# Side-chain changes in a nanobody against a Psychromonas DUF2218 protein

A β-sheet surface that mixes small and nonpolar side chains with lysines and glutamates poses a chemical problem: a binder must cover the nonpolar parts without stranding the charges beside them. Here the site is formed by the strands of a DUF2218 domain-containing protein from Psychromonas, with an adjoining short helix and loops, and the binder is a nanobody (VHH). All structures and binding effects described below come from calculation, not experiment.

Target sequence, possibly one domain of the protein: MHNSKTLIKSEHAGRYLQTLCKHFSRKVPAEWDQQAGKVNFAMGECKLTYLKEANALALYCSADSQDKLSTIQRILEQHVTMLSRRETISMVWSNT

Starting nanobody: QVQLVESGGGLVQAGGSLRLSCTASGRTFSNVLYAWFRQAPGKEREFLATVFDDGSIRYYMDSVKGRFTISRDKGKNTVYLQMDSLKPEDTAVYYCTAEILFRNPRTYWGQGTQVTVSS

Folding the sequences together gives this model.
Amino acid sequence: MHNSKTLIKSEHAGRYLQTLCKHFSRKVPAEWDQQAGKVNFAMGECKLTYLKEANALALYCSADSQDKLSTIQRILEQHVTMLSRRETISMVWSNT
Amino acid sequence: QVQLVESGGGLVQAGGSLRLSCTASGRTFSNVLYAWFRQAPGKEREFLATVFDDGSIRYYMDSVKGRFTISRDKGKNTVYLQMDSLKPEDTAVYYCTAEILFRNPRTYWGQGTQVTVSS
């Protein structure tokens, strides 16, 4: 199992949780509430946690190969870029 | 339950340095984000810095960037805040936190440690 994580620092982090999960739920199984979410991509999963005090959204992703994990990362980066057009967000991934 | 105990606070002159420690005990979790906050009298609590449990992805607010360094020693279950070039404006109670990153996220707070910077 291959795992990676990233932190998105933004005052809009709670909205990003809602918007990402709602968007992906149209295509893949997803569940979320005000604090956390889970998206089940065909190639793996991503868990999202909204950290209100830190104004941040933590993403934890897993897949059974590095290639699949990289695909999930790219999908998430593309969507975060689209959501955050009015701010600069740098997504640095760390493998676990 | 996670218990966090801060230490290392005290009185220091402007320009000086202090190293705060935050030792975690209790239940062990694999996905944790640690952070430091501070609160001066009459002011709102201010987020300062954060780091993941494995020491990666350190983030700093602009007000402390370049002066403060957050670090993680997983073997000692301790998070540090190295504070350099201290200013009177840094006077506050400093809190560490642990945010548990799972289905029912929880934030644990330490009791705080006082830092006083005199001119």

Numbering runs sequentially along each chain, not by an antibody scheme. Every change is made in the nanobody, and each candidate is built from and compared with the best design so far.

## 1. Positions 56 and 102

Serine 56 to leucine is combined with phenylalanine 102 to histidine. Ser56 in CDR2 hydrogen-bonds to target Lys5, while Phe102 in CDR3 only grazes target Ala36 and Thr49. Predicted affinity is much lower, and no reliable binding geometry emerges. Leucine cannot keep the hydrogen bond, but either change could be responsible.

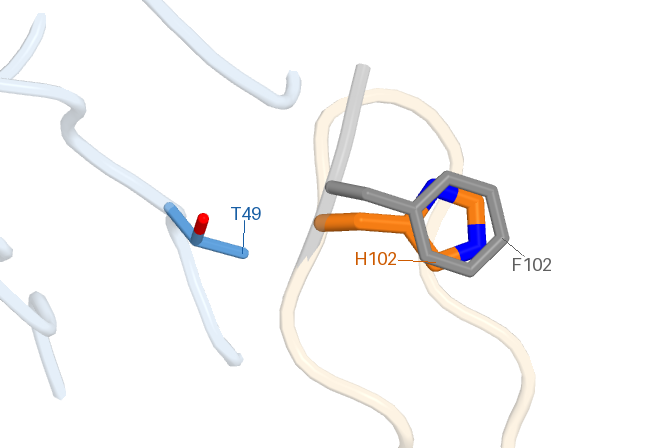
Phenylalanine 102 to histidine near target Thr49, with the old side chain in gray, the new one in orange and the target in blue. Dashes in these pictures mark polar contacts in a single prediction; the text goes by what most predictions agree on, which may be fewer bonds.

## 2. Position 56

Serine 56 to leucine now stands alone, removing the hydroxyl that meets target Lys5. The candidate underperforms badly in silico, again without a dependable pose. This change is sufficient for a large loss, probably because it puts a bulkier, nonpolar group beside the lysine's charged amine.

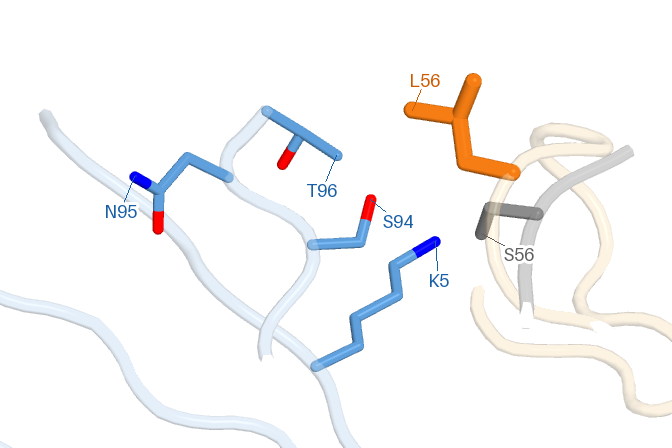
Serine 56 to leucine, with target Lys5, Ser94, Asn95 and Thr96.

## 3. Positions 59 and 105

This candidate carries tyrosine 59 to phenylalanine and proline 105 to phenylalanine. Tyr59 in CDR2 lies against target Lys9, and Pro105 in CDR3 against target Gln35, Ala36 and Thr49. The pair is predicted to impair binding severely, and the complex is uncertain. Replacing proline adds bulk and frees the backbone, either of which might disturb CDR3.

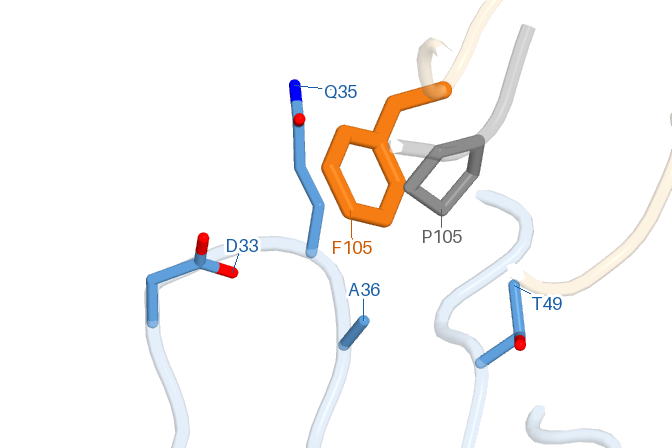
Proline 105 to phenylalanine, with target Asp33, Gln35, Ala36 and Thr49.

## 4. Position 59

Tyrosine 59 to phenylalanine alone takes the hydroxyl off the ring that rests on target Lys9. The result is inferior by the score, though less so than the previous pair, suggesting an added cost from Phe105. Phe59 still touches Lys9 and also reaches target Leu7, so the contacts do not explain the loss.

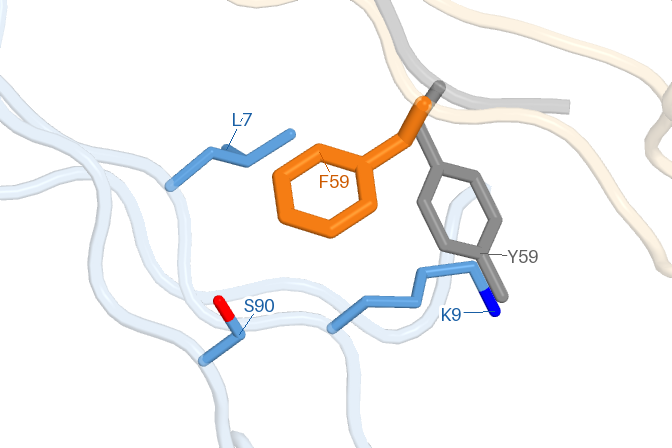
Tyrosine 59 to phenylalanine, with target Leu7, Lys9 and Ser90.

## 5. Positions 54 and 57

Aspartate 54 to tyrosine and isoleucine 57 to tyrosine both lie in CDR2. Asp54 forms a salt bridge with target Lys5, and Ile57 fits against target Lys5, Thr6 and Ser94. Predicted affinity is far lower, with no well-defined placement. Loss of the charge pair and crowding by the rings are both plausible causes.

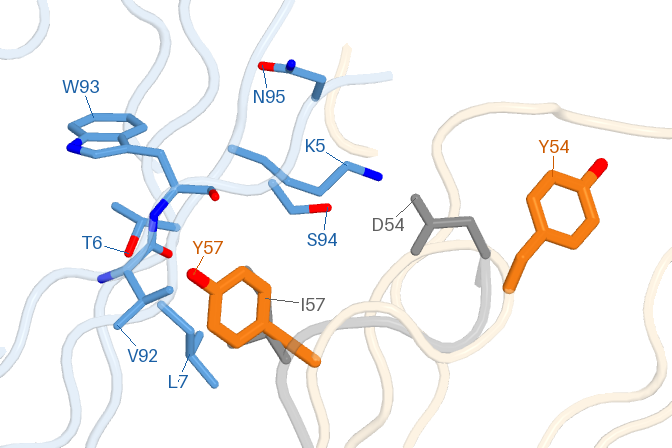
Isoleucine 57 to tyrosine and aspartate 54 to tyrosine, with target Lys5, Thr6, Leu7 and Ser94.

## 6. Positions 103 and 104

In CDR3, arginine 103 to serine accompanies asparagine 104 to aspartate. Arg103 makes a salt bridge with target Glu31, whereas Asn104 has no persistent partner on the target. The candidate is far inferior by the score and cannot be placed with confidence. The added carboxylate may be unwelcome near this acidic part of the target, although this comparison does not separate the changes.

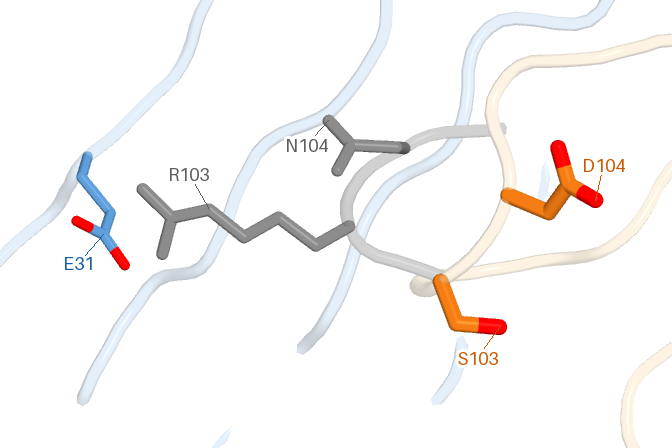
Arginine 103 to serine and asparagine 104 to aspartate, overlaid on the earlier design's pose, with target Glu31.

## 7. Positions 54 and 59

Aspartate 54 to tyrosine is paired with tyrosine 59 to isoleucine, altering the residues that engage target Lys5 and Lys9, respectively. These changes are predicted to impair binding greatly, and no trustworthy complex results. One lysine loses its counter-charge and the other its aromatic neighbour, and either loss could matter.

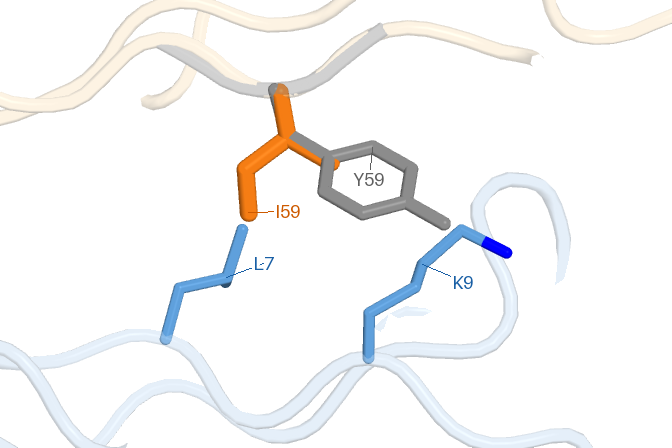
Tyrosine 59 to isoleucine, overlaid on the earlier design's pose, with target Leu7 and Lys9.

## 8. Positions 103 and 105

Arginine 103 to valine and proline 105 to glutamate replace the partner of target Glu31 and the ring lying on target Gln35, Ala36 and Thr49. The candidate underperforms by a wide margin in silico, its pose unresolved. A more flexible, more negative loop may be a poor match near target Glu31 and Asp33.

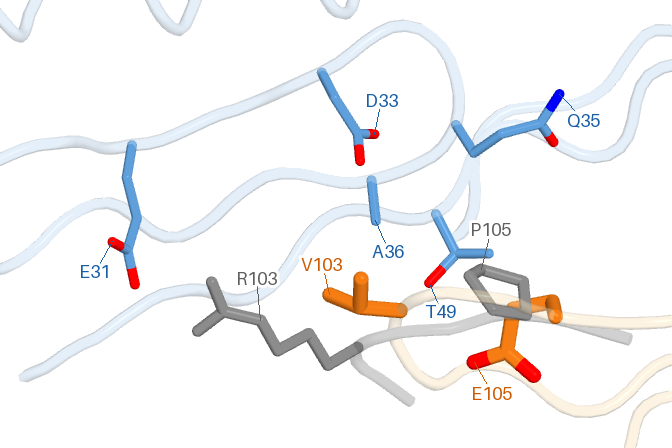
Proline 105 to glutamate and arginine 103 to valine, with target Glu31, Asp33, Gln35, Ala36 and Thr49.

## 9. Positions 57 and 59

Isoleucine 57 to tyrosine comes with tyrosine 59 to lysine. The old residues cover target Lys5, Thr6 and Ser94, and target Lys9, respectively. Predicted affinity is again much lower, and the binding mode is indeterminate. Lys59 could repel target Lys9, and Tyr57 may be too large.

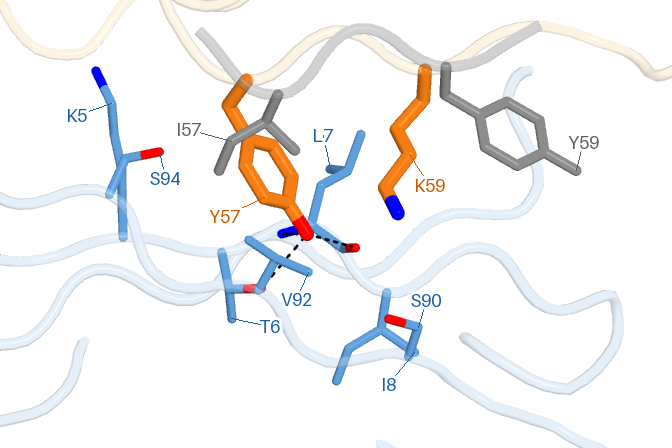
Isoleucine 57 to tyrosine and tyrosine 59 to lysine, with target Lys5, Thr6, Leu7 and Ser94.

## 10. Position 101

Leucine 101 to tyrosine changes a CDR3 residue seated on target Thr49, Leu51, Ala58 and Tyr60. The candidate outperforms the starting nanobody in silico and becomes the best design so far. Tyr101 keeps only Thr49 and Ala58, and nanobody Asn31 and Phe52 lose touch with target Tyr60. However, nanobody Glu99 gains hydrogen bonds to the backbone of target Lys52 and Glu53, so the benefit may come from a shifted loop more than from the ring itself.

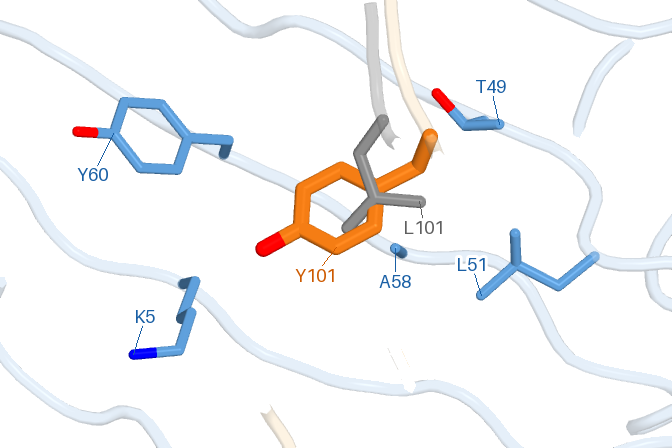
Leucine 101 to tyrosine, with target Lys5, Thr49, Leu51, Ala58 and Tyr60.

## 11. Positions 52 and 105

Phenylalanine 52 to leucine is joined by proline 105 to alanine. Phe52 in CDR2 spans target Lys5, Thr6 and Leu7, and Pro105 now meets target Gln35 and Thr49. The combination is far inferior by the score and yields no credible pose. Both side chains shrink, which may loosen the fit of both loops.

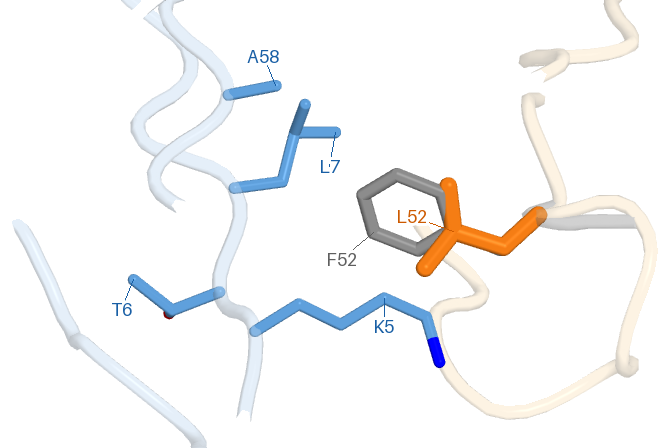
Phenylalanine 52 to leucine, overlaid on the earlier design's pose, with target Lys5, Thr6, Leu7 and Ala58.

## 12. Position 99

Glutamate 99 to tyrosine replaces a CDR3 residue that touches target Leu51 and Glu53 and hydrogen-bonds to the backbone of target Lys52, Glu53 and Ala54. The change is predicted to impair binding strongly. Tyr99 retains only Leu51, and nanobody Thr107 parts from target Glu53. In this setting, tyrosine apparently gives up the hydrogen bonds without gaining any packing in return.

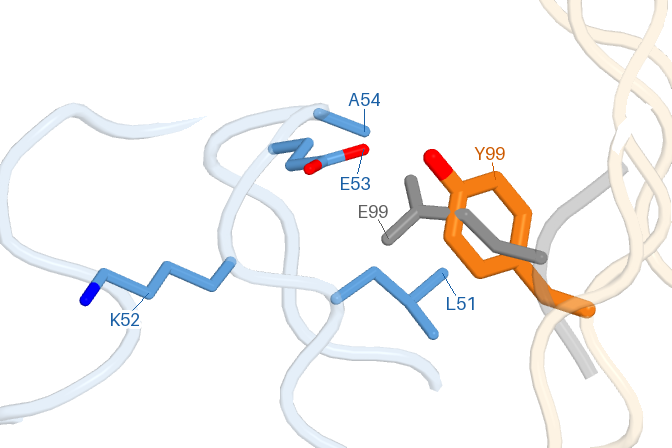
Glutamate 99 to tyrosine, with target Leu51, Lys52, Glu53 and Ala54.

## 13. Positions 50 and 59

Threonine 50 to proline and tyrosine 59 to asparagine are both CDR2 changes. Thr50 just brushes target Leu7 and Ala54, while Tyr59 leans on target Lys9. Predicted affinity is far lower, and the nanobody finds no settled position. Proline may distort the nanobody's own strand, and asparagine offers Lys9 much less surface.

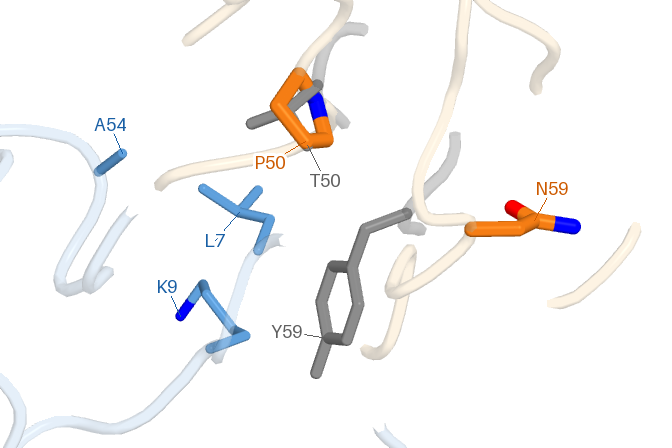
Threonine 50 to proline and tyrosine 59 to asparagine, with target Leu7, Lys9 and Ala54.

## 14. Positions 99 and 104

Glutamate 99 to tyrosine is combined with asparagine 104 to aspartate. Glu99 bonds to the target backbone from Lys52 to Ala54, and Asn104 still lacks a lasting contact. The candidate underperforms heavily in silico, with no reliable geometry. Tyr99 alone already causes a large loss, so little can be concluded here about Asp104.

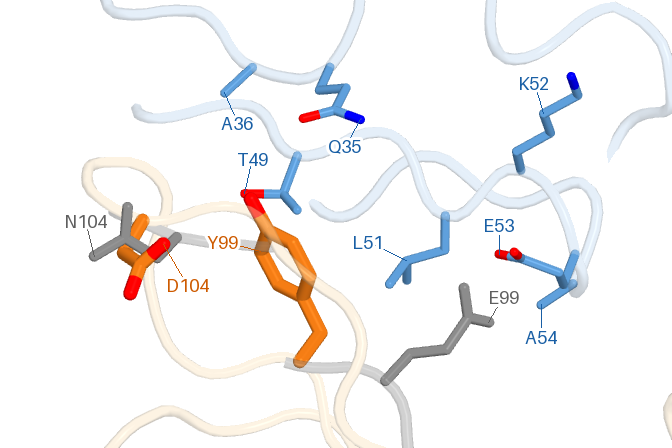
Glutamate 99 to tyrosine and asparagine 104 to aspartate, with target Gln35, Ala36, Thr49 and Leu51 to Ala54.

## 15. Positions 101 and 103

Tyrosine 101 to leucine, a reversion, is made with arginine 103 to serine. Tyr101 sits on target Thr49 and Ala58, and Arg103 no longer holds a steady target contact. The candidate is superior by the score, and both changes are carried forward. Leu101 regains target Leu51, and nanobody Phe102 settles against target Leu48 and Thr49, although Glu99 loses its bonds to the Lys52 and Glu53 backbone.

Ser103 makes no stable contact, yet it is the only difference from the starting nanobody, so it may help by letting CDR3 lie differently. Candidate 6 differs from this design only by Asp104, which implicates that aspartate in the earlier loss.

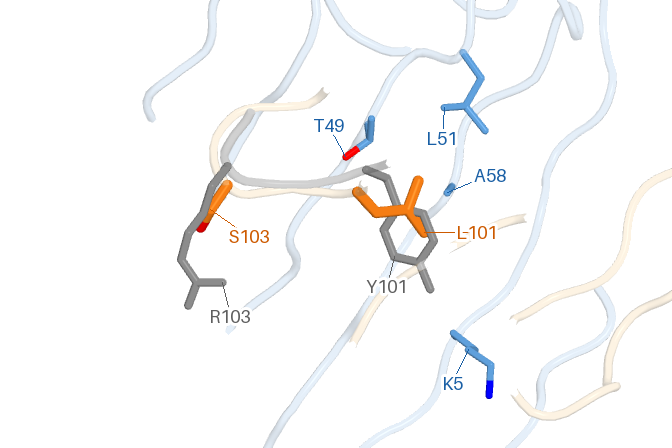
Tyrosine 101 to leucine and arginine 103 to serine, with target Lys5, Thr49, Leu51 and Ala58.

## 16. Positions 52 and 99

Phenylalanine 52 to tryptophan and glutamate 99 to arginine alter the contacts with target Lys5, Thr6 and Leu7, and with target Leu51, respectively. Predicted affinity is essentially unchanged, and neither change is kept. The nanobody adopts another pose, in which Trp52 lies on target Ala36 and Lys47 and hydrogen-bonds to Thr49. Arg99 forms a salt bridge with target Asp33 and a hydrogen bond with Gln35. The tie therefore says little about how either residue suits the original pose.

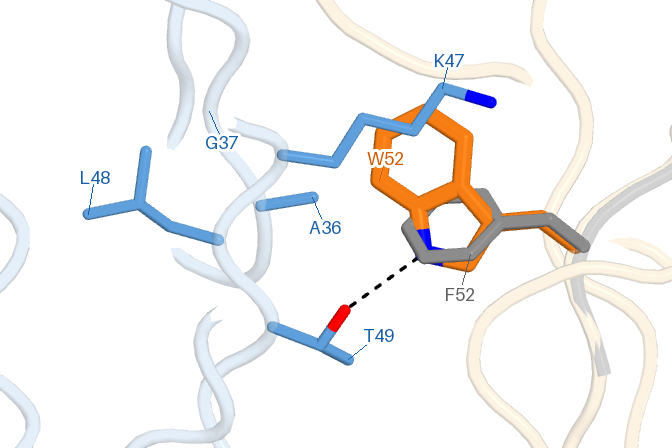
Phenylalanine 52 to tryptophan, with the old binder overlaid on the new pose, beside target Ala36, Lys47 and Thr49.

## 17. Positions 57 and 99

Isoleucine 57 to proline is paired with glutamate 99 to phenylalanine. Ile57 touches target Lys5, Thr6 and Ser94, and Glu99 only target Leu51. The pair is predicted to improve binding greatly and gives the new best design so far. Phe99 lies across target Leu51, Glu53 and Ala54, and framework Phe37 also reaches Ala54. Pro57 loses Thr6, Ser56 loses its bond to Lys5, and Tyr59 leaves Lys9 to hydrogen-bond with target Thr6 and the Leu7 backbone.

A nonpolar ring plausibly suits the leucine and alanine better than a carboxylate near Glu53 does, though neither change is isolated. The contrast with Tyr99 could reflect its hydroxyl or the different residues at 57, 101 and 103.

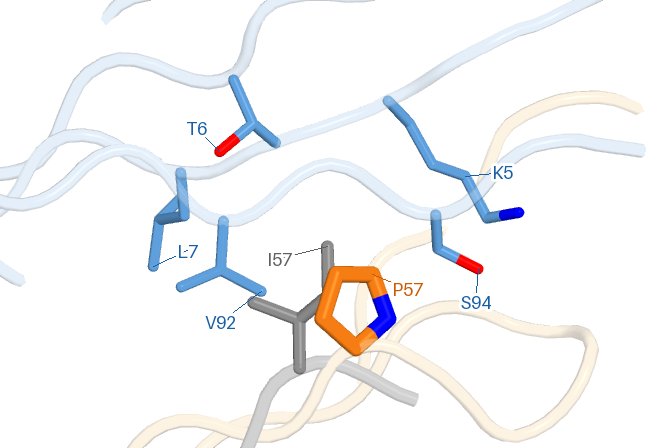
Isoleucine 57 to proline, with target Lys5, Thr6, Leu7, Val92 and Ser94.

## 18. Positions 57 and 102

Proline 57 to isoleucine, another reversion, accompanies phenylalanine 102 to tyrosine. Pro57 touches target Lys5 and Ser94. Phe102 now rests on target Ala36, Gly37, Lys38 and Lys47, its backbone hydrogen-bonded to Thr49. Predicted affinity is higher, and both changes are retained. Tyr102 keeps most of those contacts and adds a hydrogen bond to target Glu31, for which its hydroxyl is well suited. Ile57 recovers Thr6, Ser56 rejoins Lys5, Tyr59 trades its hydrogen bonds for Lys9, and CDR1 Leu33 regains target Leu7. Either change may contribute, but the gain shows that this design does not need Pro57.

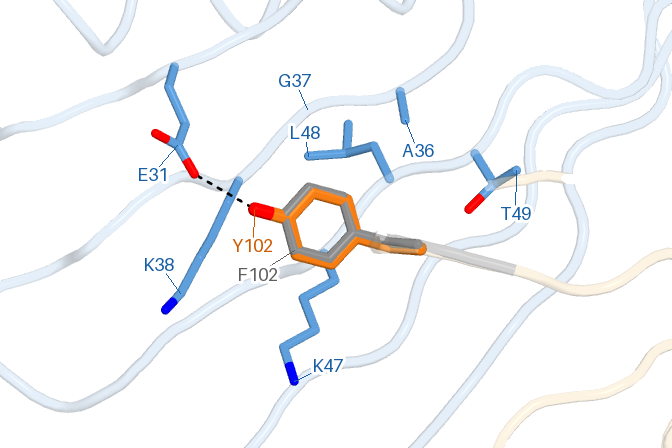
Phenylalanine 102 to tyrosine, with target Glu31, Gly37, Lys38, Lys47 and Thr49.

## 19. Positions 33 and 101

Leucine 33 to arginine is made with leucine 101 to isoleucine. Leu33 contacts target Leu7, and Leu101 covers target Thr49, Leu51 and Ala58. The candidate is far inferior by the score, has no convincing pose and is set aside. Arginine would bring a charge onto a nonpolar patch, and isoleucine's branching near the backbone may alter the fit, but their effects cannot be separated.

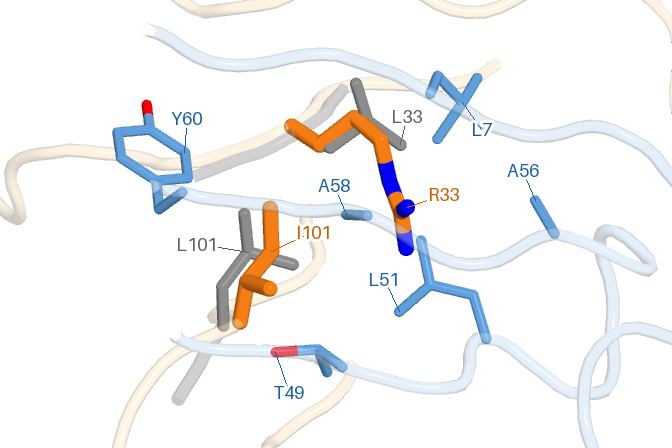
Leucine 101 to isoleucine and leucine 33 to arginine, overlaid on the earlier design's pose, with target Leu7, Thr49, Leu51 and Ala58.

## What the predictions favor

Candidate 18 is the best design overall, far outperforming the starting nanobody in silico with a confidently modelled interface. It differs by glutamate 99 to phenylalanine, phenylalanine 102 to tyrosine and arginine 103 to serine, all in CDR3.

Final nanobody: QVQLVESGGGLVQAGGSLRLSCTASGRTFSNVLYAWFRQAPGKEREFLATVFDDGSIRYYMDSVKGRFTISRDKGKNTVYLQMDSLKPEDTAVYYCTAFILYSNPRTYWGQGTQVTVSS

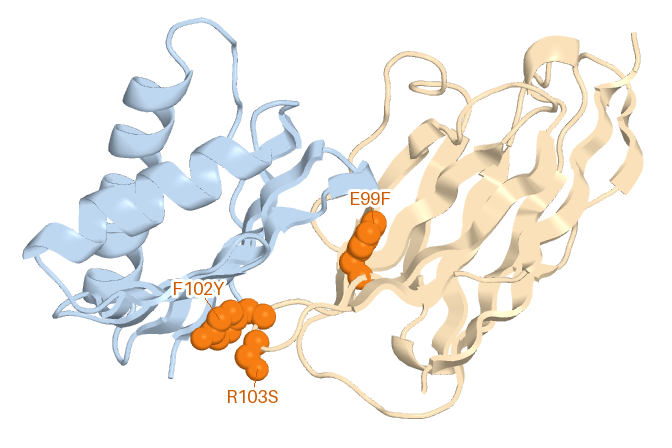
The final complex, with the target in pale blue, the nanobody in pale orange and the side chains that differ from the start as orange spheres.

The predictions favor nonpolar cover for the target's Leu7, Leu51, Ala54 and Ala58, supplied by nanobody Leu33, Phe52, Phe99 and Leu101. Framework Phe37 and Trp109 flank target Glu53, and Phe47 meets target Lys9 and Ala54. At the target's charged residues, they favor matching polar groups: Asp54 and a small hydroxyl at 56 for Lys5, tyrosine at 59 beside Lys9, and tyrosine at 102 for Glu31. Ile57 and Pro105 complete the packing, and a small serine is preferred at 103 over the original arginine.

The clearest changes to avoid are leucine at 56, phenylalanine at 59, aspartate at 104 and, at least alongside Tyr101, tyrosine at 99. Tyrosine at 54 or 57, arginine at 33 and replacements for Pro105 appear only in paired changes with large predicted losses, so the evidence against each is weaker.